Designing a minibinder against glycine cleavage system H protein

The target is the glycine cleavage system H protein of Desulforamulus ferrireducens.

Target sequence: MEVKMKKYSKEHQWIEVMGNRGRMGITKFASEQLGNIVYLELPTVGDQTTANEPMTIVESVKSSSDVYSPVSGEVVAVNEELGDAPELLNEDPEGKAWIAEILLDNPVELEDLMTEEEYFDFIK

Starting binder: NAFERLMLREFRQVAASYVSQLEEARATAASRADHRRQVRRMLKRFTKVYNHFMKKLSKNGASEEVKQKVREIFKTMMKVFDYFLQ

Folding the sequences together gives this model.
């Protein structure tokens, strides 16, 4: 039985895992703090990620910000729509604007991440 | 039109953000070599953002007048980057 699990990082990323794969993006809180997002550098399929290290960069009208990976693994898919429409990261950051799908190297890393309730307490 | 005004306003804001980032990088850089490395990295990113804006303007049939205004901002910023690389 495969169960979807959603987890959050201290760097304001979410990951939604089913089996050994997870889609990740930035949280609504991060999107609001960034302001109008104008560009996202898409990761490349085949890239290796390391938990808590930068995997790409998002540009807003206010700043350039690193997007950290919540988990270690391999990028197996990227959301190409964000290349043309980075504003989706403001409109639906935790749905349509997923950034990358990662094949997890080490599922135990998910235990280091926050539940939704813990995350909402964290950003309070 | 509204799209052209938004794109131009946003690109001006991005350019202003990069000036602030360049000033901060100079104030906090560990060495001159580190500073130059940071400035070159910023230049690459800004150029990618510029190319994205120009592509989006072209896809949406923006006037040559607006495209030229964005090009002039980019040229001004190239001079700014050169100043910080000296």
């Amino acid at each position: 039985m495969e169960v979807k699990m959603k987890k959050y990082s201290k760097e304001h990323q979410w990951i939604e895992v089913m089996g050994n794969r997870g889609r990740m993006g930035i949280t609504k809180f991060a999107s609001e703090q960034l302001g109008n997002i104008v560009y996202l550098e898409l990761p490349t399929v085949g890239d290796q990620t390391t938990a808590n290290e930068p995997m790409t960069i998002v540009e807003s009208v206010k700043s350039s910000s690193d997007v950290y990976s919540p988990v270690s693994g391999e990028v197996v898919a990227v959301n190409e729509e964000l290349g043309d429409a980075p504003e989706l990261l403001n409109e639906d950051p935790e749905g349509k604007a997923w950034i990358a799908e990662i094949l997890l190297d080490n599922p135990v890393e998910l235990e280091d991440l926050m539940t939704e309730e813990e995350y909402f307490d964290f950003i309070k | 039109n509204a799209f052209e005004r938004l794109m131009l306003r946003e690109f001006r804001q991005v350019a202003a953000s990069y000036v602030s980032q360049l000033e901060e990088a100079r104030a906090t850089a560990a060495s001159r070599a580190d500073h130059r490395r940071q400035v070159r990295r910023m230049l690459k990113r800004f150029t990618k953002v510029y190319n994205h804006f120009m592509k989006k303007l072209s896809k949406n049939g923006a006037s040559e007048e607006v495209k030229q205004k964005v090009r002039e901002i980019f040229k001004t910023m190239m001079k700014v980057f050169d100043y910080f690389l000296q």

All structures and effects on binding described here are a model's predictions, and none has been measured.

The first variant swaps the binder's Gln13 to Ser and Arg45 to Lys. It ranks far worse than the starting design, our baseline, and the model cannot place it reliably. Gln13 lay against target Val61, while Arg45 rested on target Ile57 and formed a salt bridge with Glu59. Both replacements have less reach, but either could be responsible.

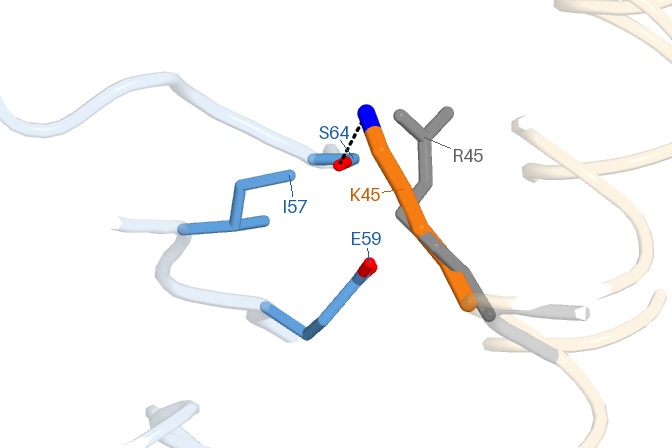
Arg45 to Lys near target Ile57, Glu59 and Ser64, with the old side chain gray, the new one orange and target residues blue. Each close-up shows one of several predicted models, with close polar atoms joined by dashes; the text goes by what most predictions agree on, which may be fewer bonds.

Swapping binder Lys56 to Arg leaves the ranking about level. Arginine keeps the salt bridge to target Glu87 and adds a hydrogen bond to the backbone of Asp84, while binder Gln21 loses its bond to target Ser64. Either positive residue seems to serve, and the baseline keeps lysine.

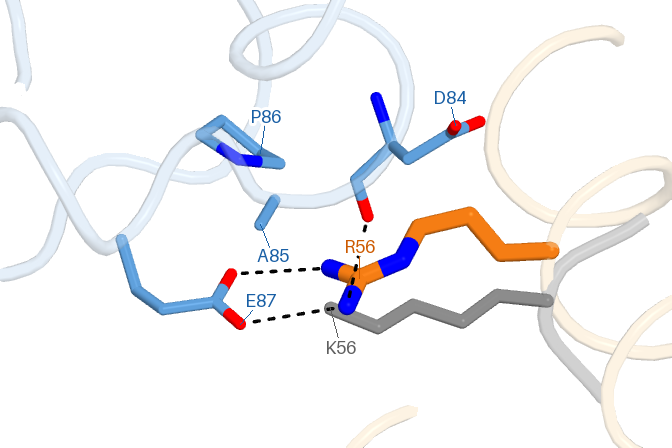
Lys56 to Arg beside target Asp84, Pro86 and Glu87.

With Tyr18 to Phe and Lys56 to Arg together, the design is expected to be a weaker binder. Phenylalanine still lies against target Glu59 but lacks the hydroxyl that bonded to Glu59 and Ser64. Since Arg56 alone was neutral, those lost bonds are the likely cause, despite new contacts elsewhere.

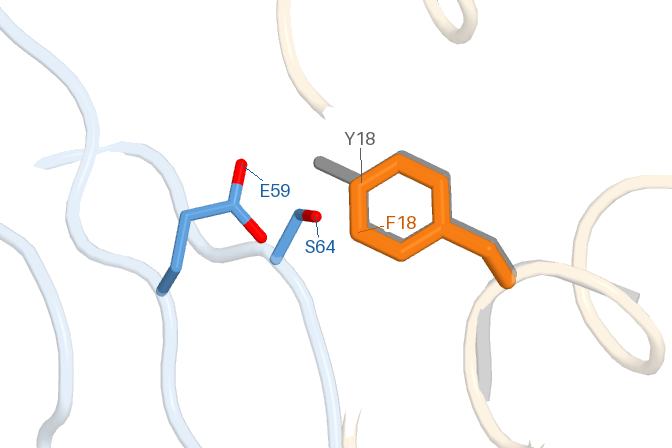
Tyr18 to Phe beside target Glu59 and Ser64.

Next, binder Glu10 goes to Gln and Arg45 to Glu. The modelled interface deteriorates. The binder sits differently, and neither position keeps a steady contact, including Glu10's former hold on target Asn36, Val38 and Val61. Putting a negative charge where arginine paired with target Glu59 plausibly causes repulsion, though the swaps are not separated here.

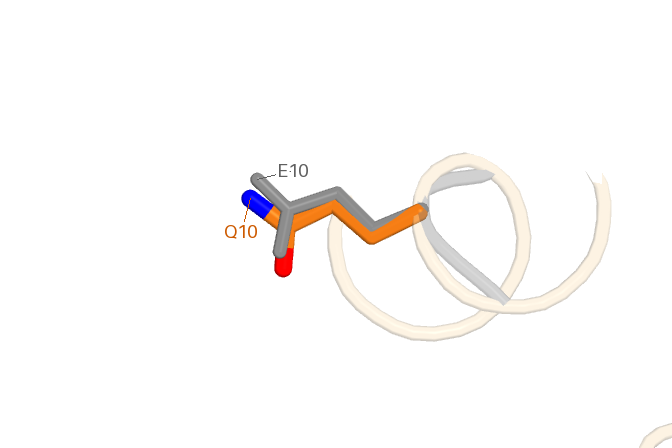
Glu10 to Gln, with the old binder laid onto the new pose and no target residue near enough to draw.

Lys56 to Ser makes the design less likely to bind, by the model. Short and uncharged, serine gives up the salt bridge to target Glu87 and finds no other partner. Together with the arginine result, this suggests that the position needs a long, positive side chain.

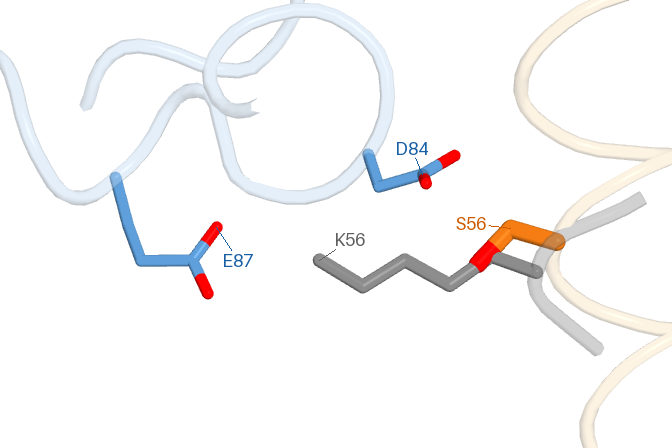
Lys56 to Ser near target Asp84 and Glu87.

A variant with Val14 to Thr and Phe53 to Leu ranks far worse, with no dependable placement on the target. These binder residues covered target Val61 and Val38, respectively. Threonine brings a hydroxyl to a hydrophobic contact and leucine offers less surface than a ring, so either may undermine the packing.

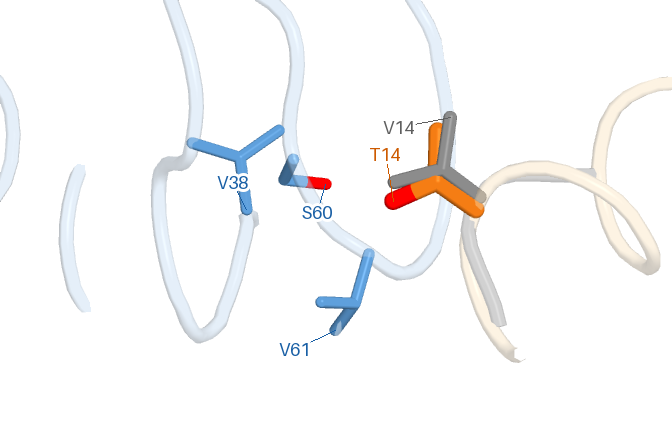
Val14 to Thr near target Val38, Ser60 and Val61.

When binder His52 is swapped to Phe, the modelled interface improves. Histidine bonded to the backbone of target Val38 and lay against Tyr39 and Pro86. Phenylalanine forfeits the bond, keeps the packing and also touches Asp84. A nonpolar ring apparently suits the tyrosine and proline well enough to outweigh the loss. This variant becomes the baseline.

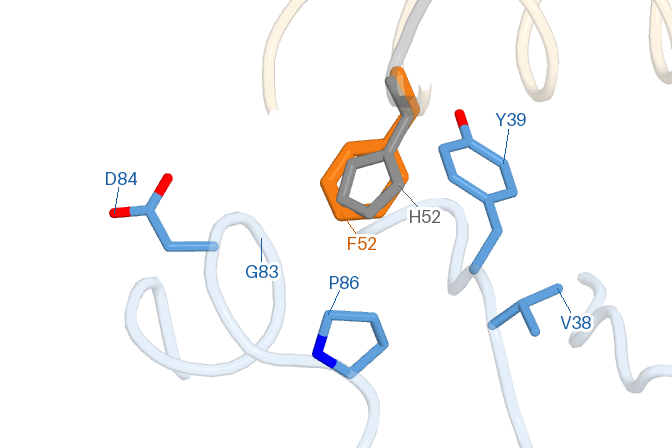
His52 to Phe among target Val38, Tyr39, Asp84 and Pro86.

The following variant combines Glu10 to Gln with Tyr18 to Arg and is expected to be a stronger binder. Gln10 covers target Val38 and Val61 as glutamate did. Where tyrosine bonded to target Glu59 and Ser64, arginine makes a salt bridge with Glu59, bonds to the backbone of Ser60 and Ser63, and leans on Ser63. Nearby, binder Val14 and Ser17 settle against target Val61, while binder Gln21 lets go of target Ser64. The contacts point to arginine, although neither swap is tested alone. Both are carried forward.

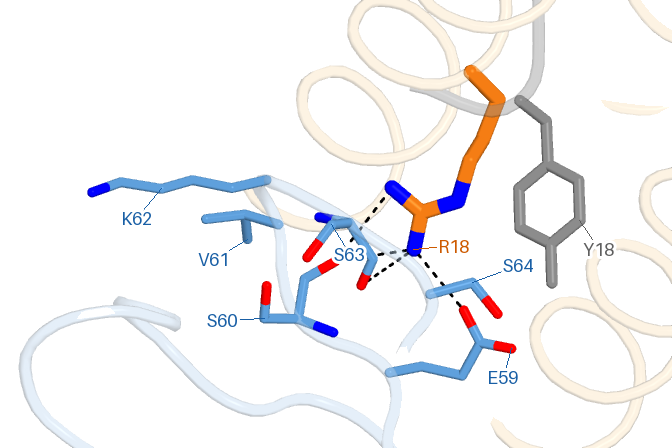
Tyr18 to Arg beside the target stretch from Glu59 to Ser64.

Gln13 to Leu brings no real change in rank. Leucine might seem a natural partner for target Val61, but it only grazes it, and binder Gln10 loses its packing too. New bonds from binder Ser17 and Arg18 to the target backbone may compensate. The baseline retains Gln13.

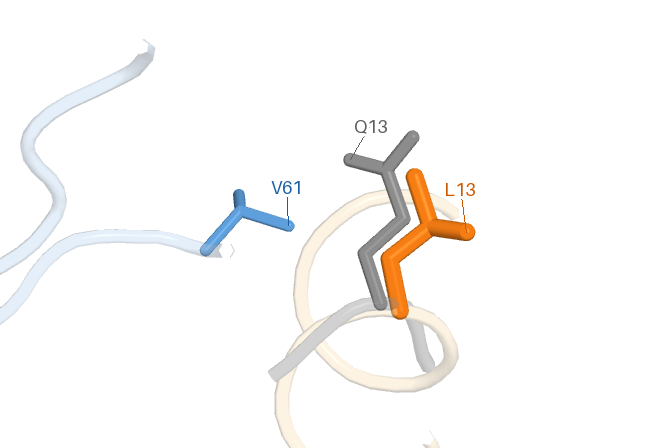
Gln13 to Leu near target Val61.

Swapping binder Val49 to Asn makes binding far less likely, by the model, which finds no convincing arrangement for the complex. Valine sat against target Tyr39 and Glu59. A polar amide probably fits badly in this snug spot, where it would have to shed water without good hydrogen-bond partners.

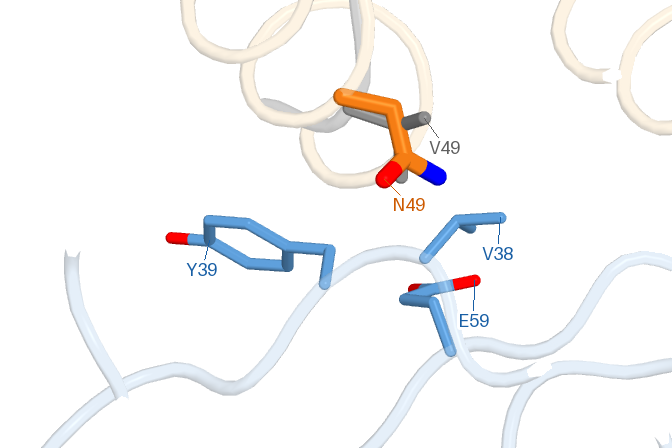
Val49 to Asn near target Val38, Tyr39 and Glu59.

Arg18 to Ala with Lys56 to Met ranks far worse, and the binder's position becomes uncertain. Alanine cannot reproduce arginine's bonds to target Glu59, Ser60 and Ser63, and methionine has length but no charge to offer target Glu87. Each binder helix at the interface thus gives up a salt bridge, and this variant cannot apportion the damage.

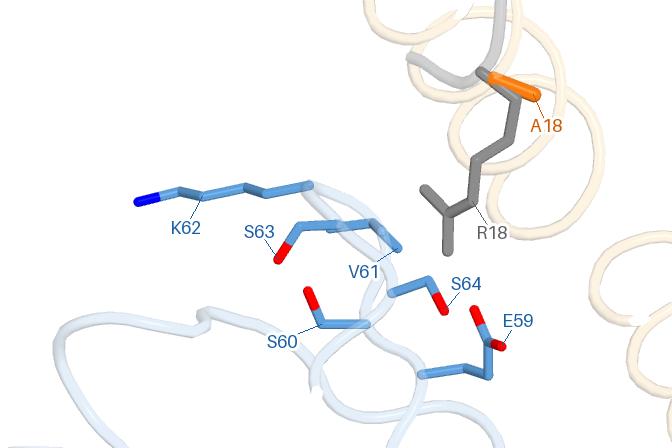
Arg18 to Ala near target Glu59 to Ser64, with the variant laid onto the earlier design's pose.

With Lys48 to Met and Phe52 to Gln, the design is expected to be a weaker binder. Methionine still touches target Tyr39 but loses the salt bridge to Glu41. Glutamine also stays on Tyr39, trading contact with Pro86 for a bond to the backbone of Gly83. Binder Gln10, Gln13 and Val49 lose packing as well. The missing charge, the missing ring or both may be to blame.

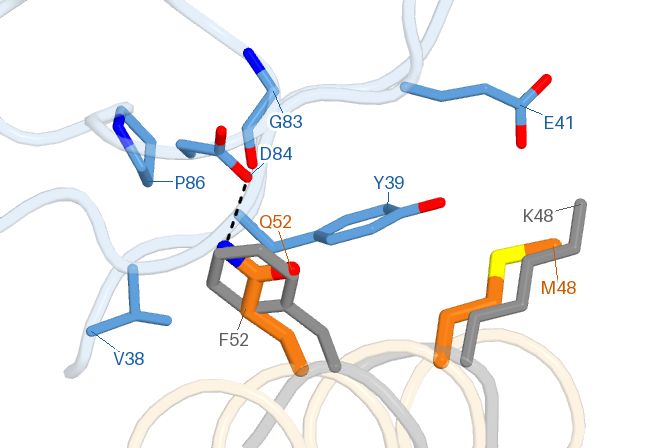
Phe52 to Gln and Lys48 to Met near target Tyr39, Glu41, Gly83 and Pro86.

The pair Gln21 to Ala and Glu72 to Asp ranks better and becomes the baseline. Gln21, which in the preceding baseline bonded to the backbone of target Lys62, gives way to an alanine with no lasting contact. Position 72, on the binder's third helix, has none before or after. Alanine may stabilize the first helix, but the contacts do not explain the gain.

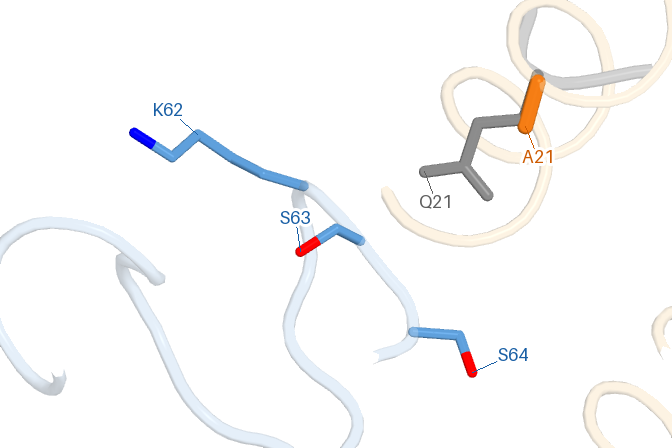
Gln21 to Ala near target Lys62, Ser63 and Ser64.

Binder Leu43 to Glu leaves the ranking essentially unchanged. Neither side chain engages the target, which is probably why so different a residue is tolerated. The swap is not kept.

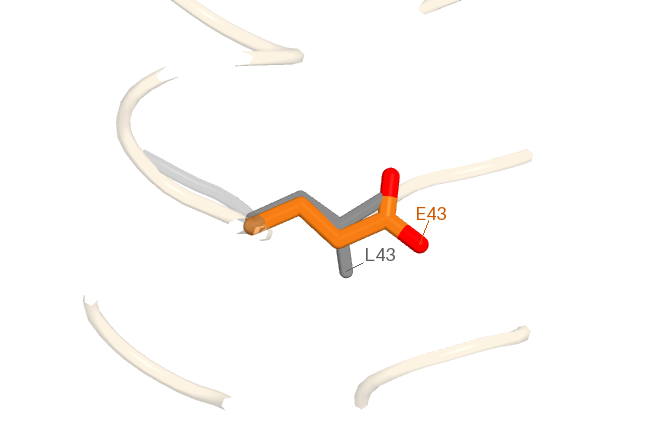
Leu43 to Glu, with no target residue close enough to draw.

Under Arg18 to Gln and Lys48 to Glu, the modelled interface deteriorates sharply. Glutamine only brushes target Glu59 and makes none of arginine's backbone bonds, while Glu48 sets a negative charge beside target Glu41, lysine's former partner. Binder Arg45 also loses a salt bridge it had been making with target Asp66. Both swaps plausibly hurt on this acidic surface.

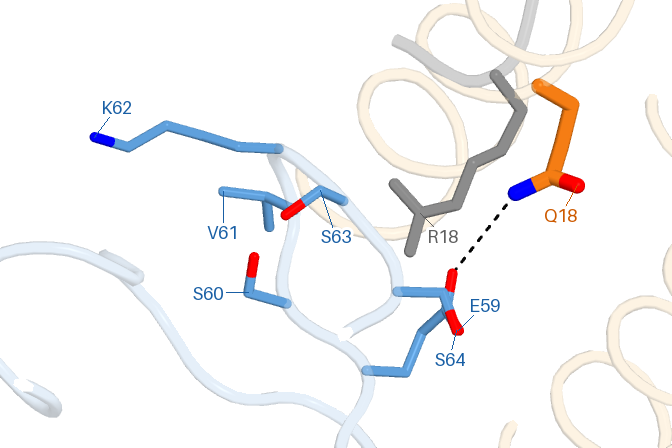
Arg18 to Gln beside target Glu59 to Ser64.

With Arg18 to Ala alone, the design is expected to be a much weaker binder. Alanine makes no steady contact with the target's Glu59 to Ser64 stretch, and binder Val14 slips off target Val61. Losing this arginine is therefore enough for a large drop, which could also account for much of the decline in the paired variants that removed it.

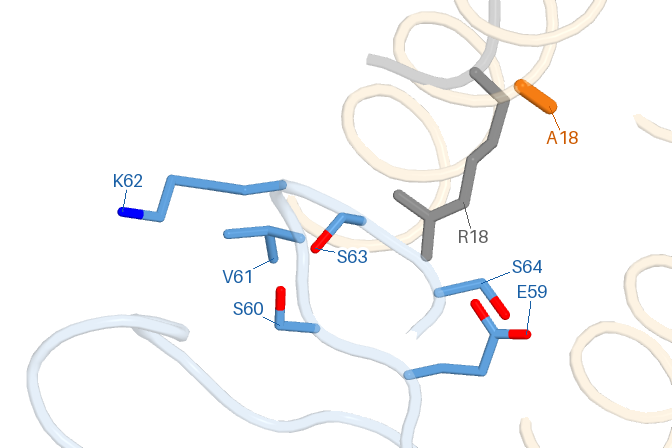
Arg18 to Ala near target Glu59 to Ser64.

The best design carries Glu10 to Gln, Tyr18 to Arg, Gln21 to Ala, His52 to Phe and Glu72 to Asp. It ranks far better than the start, and the model is confident of its interface.

Final binder: NAFERLMLRQFRQVAASRVSALEEARATAASRADHRRQVRRMLKRFTKVYNFFMKKLSKNGASEEVKQKVRDIFKTMMKVFDYFLQ

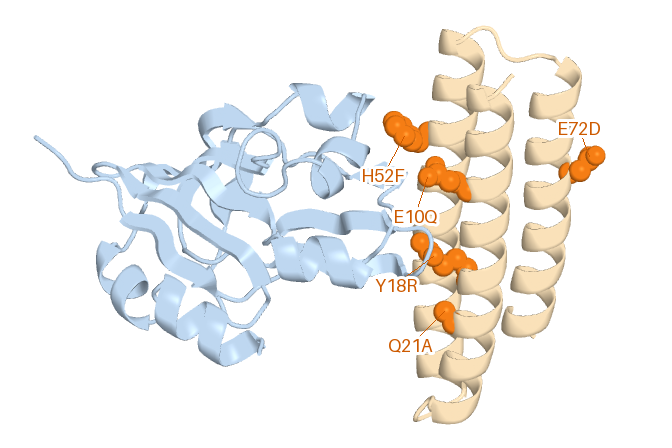
The whole final complex, with the target pale blue, the binder pale orange and side chains that differ from the start as orange spheres.

The predictions favor a binder that covers this target's hydrophobic patches and meets the surrounding acids with long, positive side chains. Arginine at binder position 18 has the clearest support, pairing with target Glu59 while bonding to the nearby backbone. Position 56 favors lysine or arginine for target Glu87. Binder Arg45, Lys48 and Lys59 pair with target Asp66, Glu41 and Asp84, respectively, though the first two are changed only alongside other swaps and the last is untested.

For packing, the model favors nonpolar Val49 against target Tyr39 and a phenylalanine at binder position 52 against target Tyr39 and Pro86. Binder Phe53 covers target Val38, and binder Gln10, Gln13 and Val14 gather around target Val61, with Ser17 bonding to its backbone. The predictions argue against shortening or neutralizing the side chains at binder positions 18 and 56, placing acids opposite the target's acids, and putting a polar residue such as asparagine at position 49.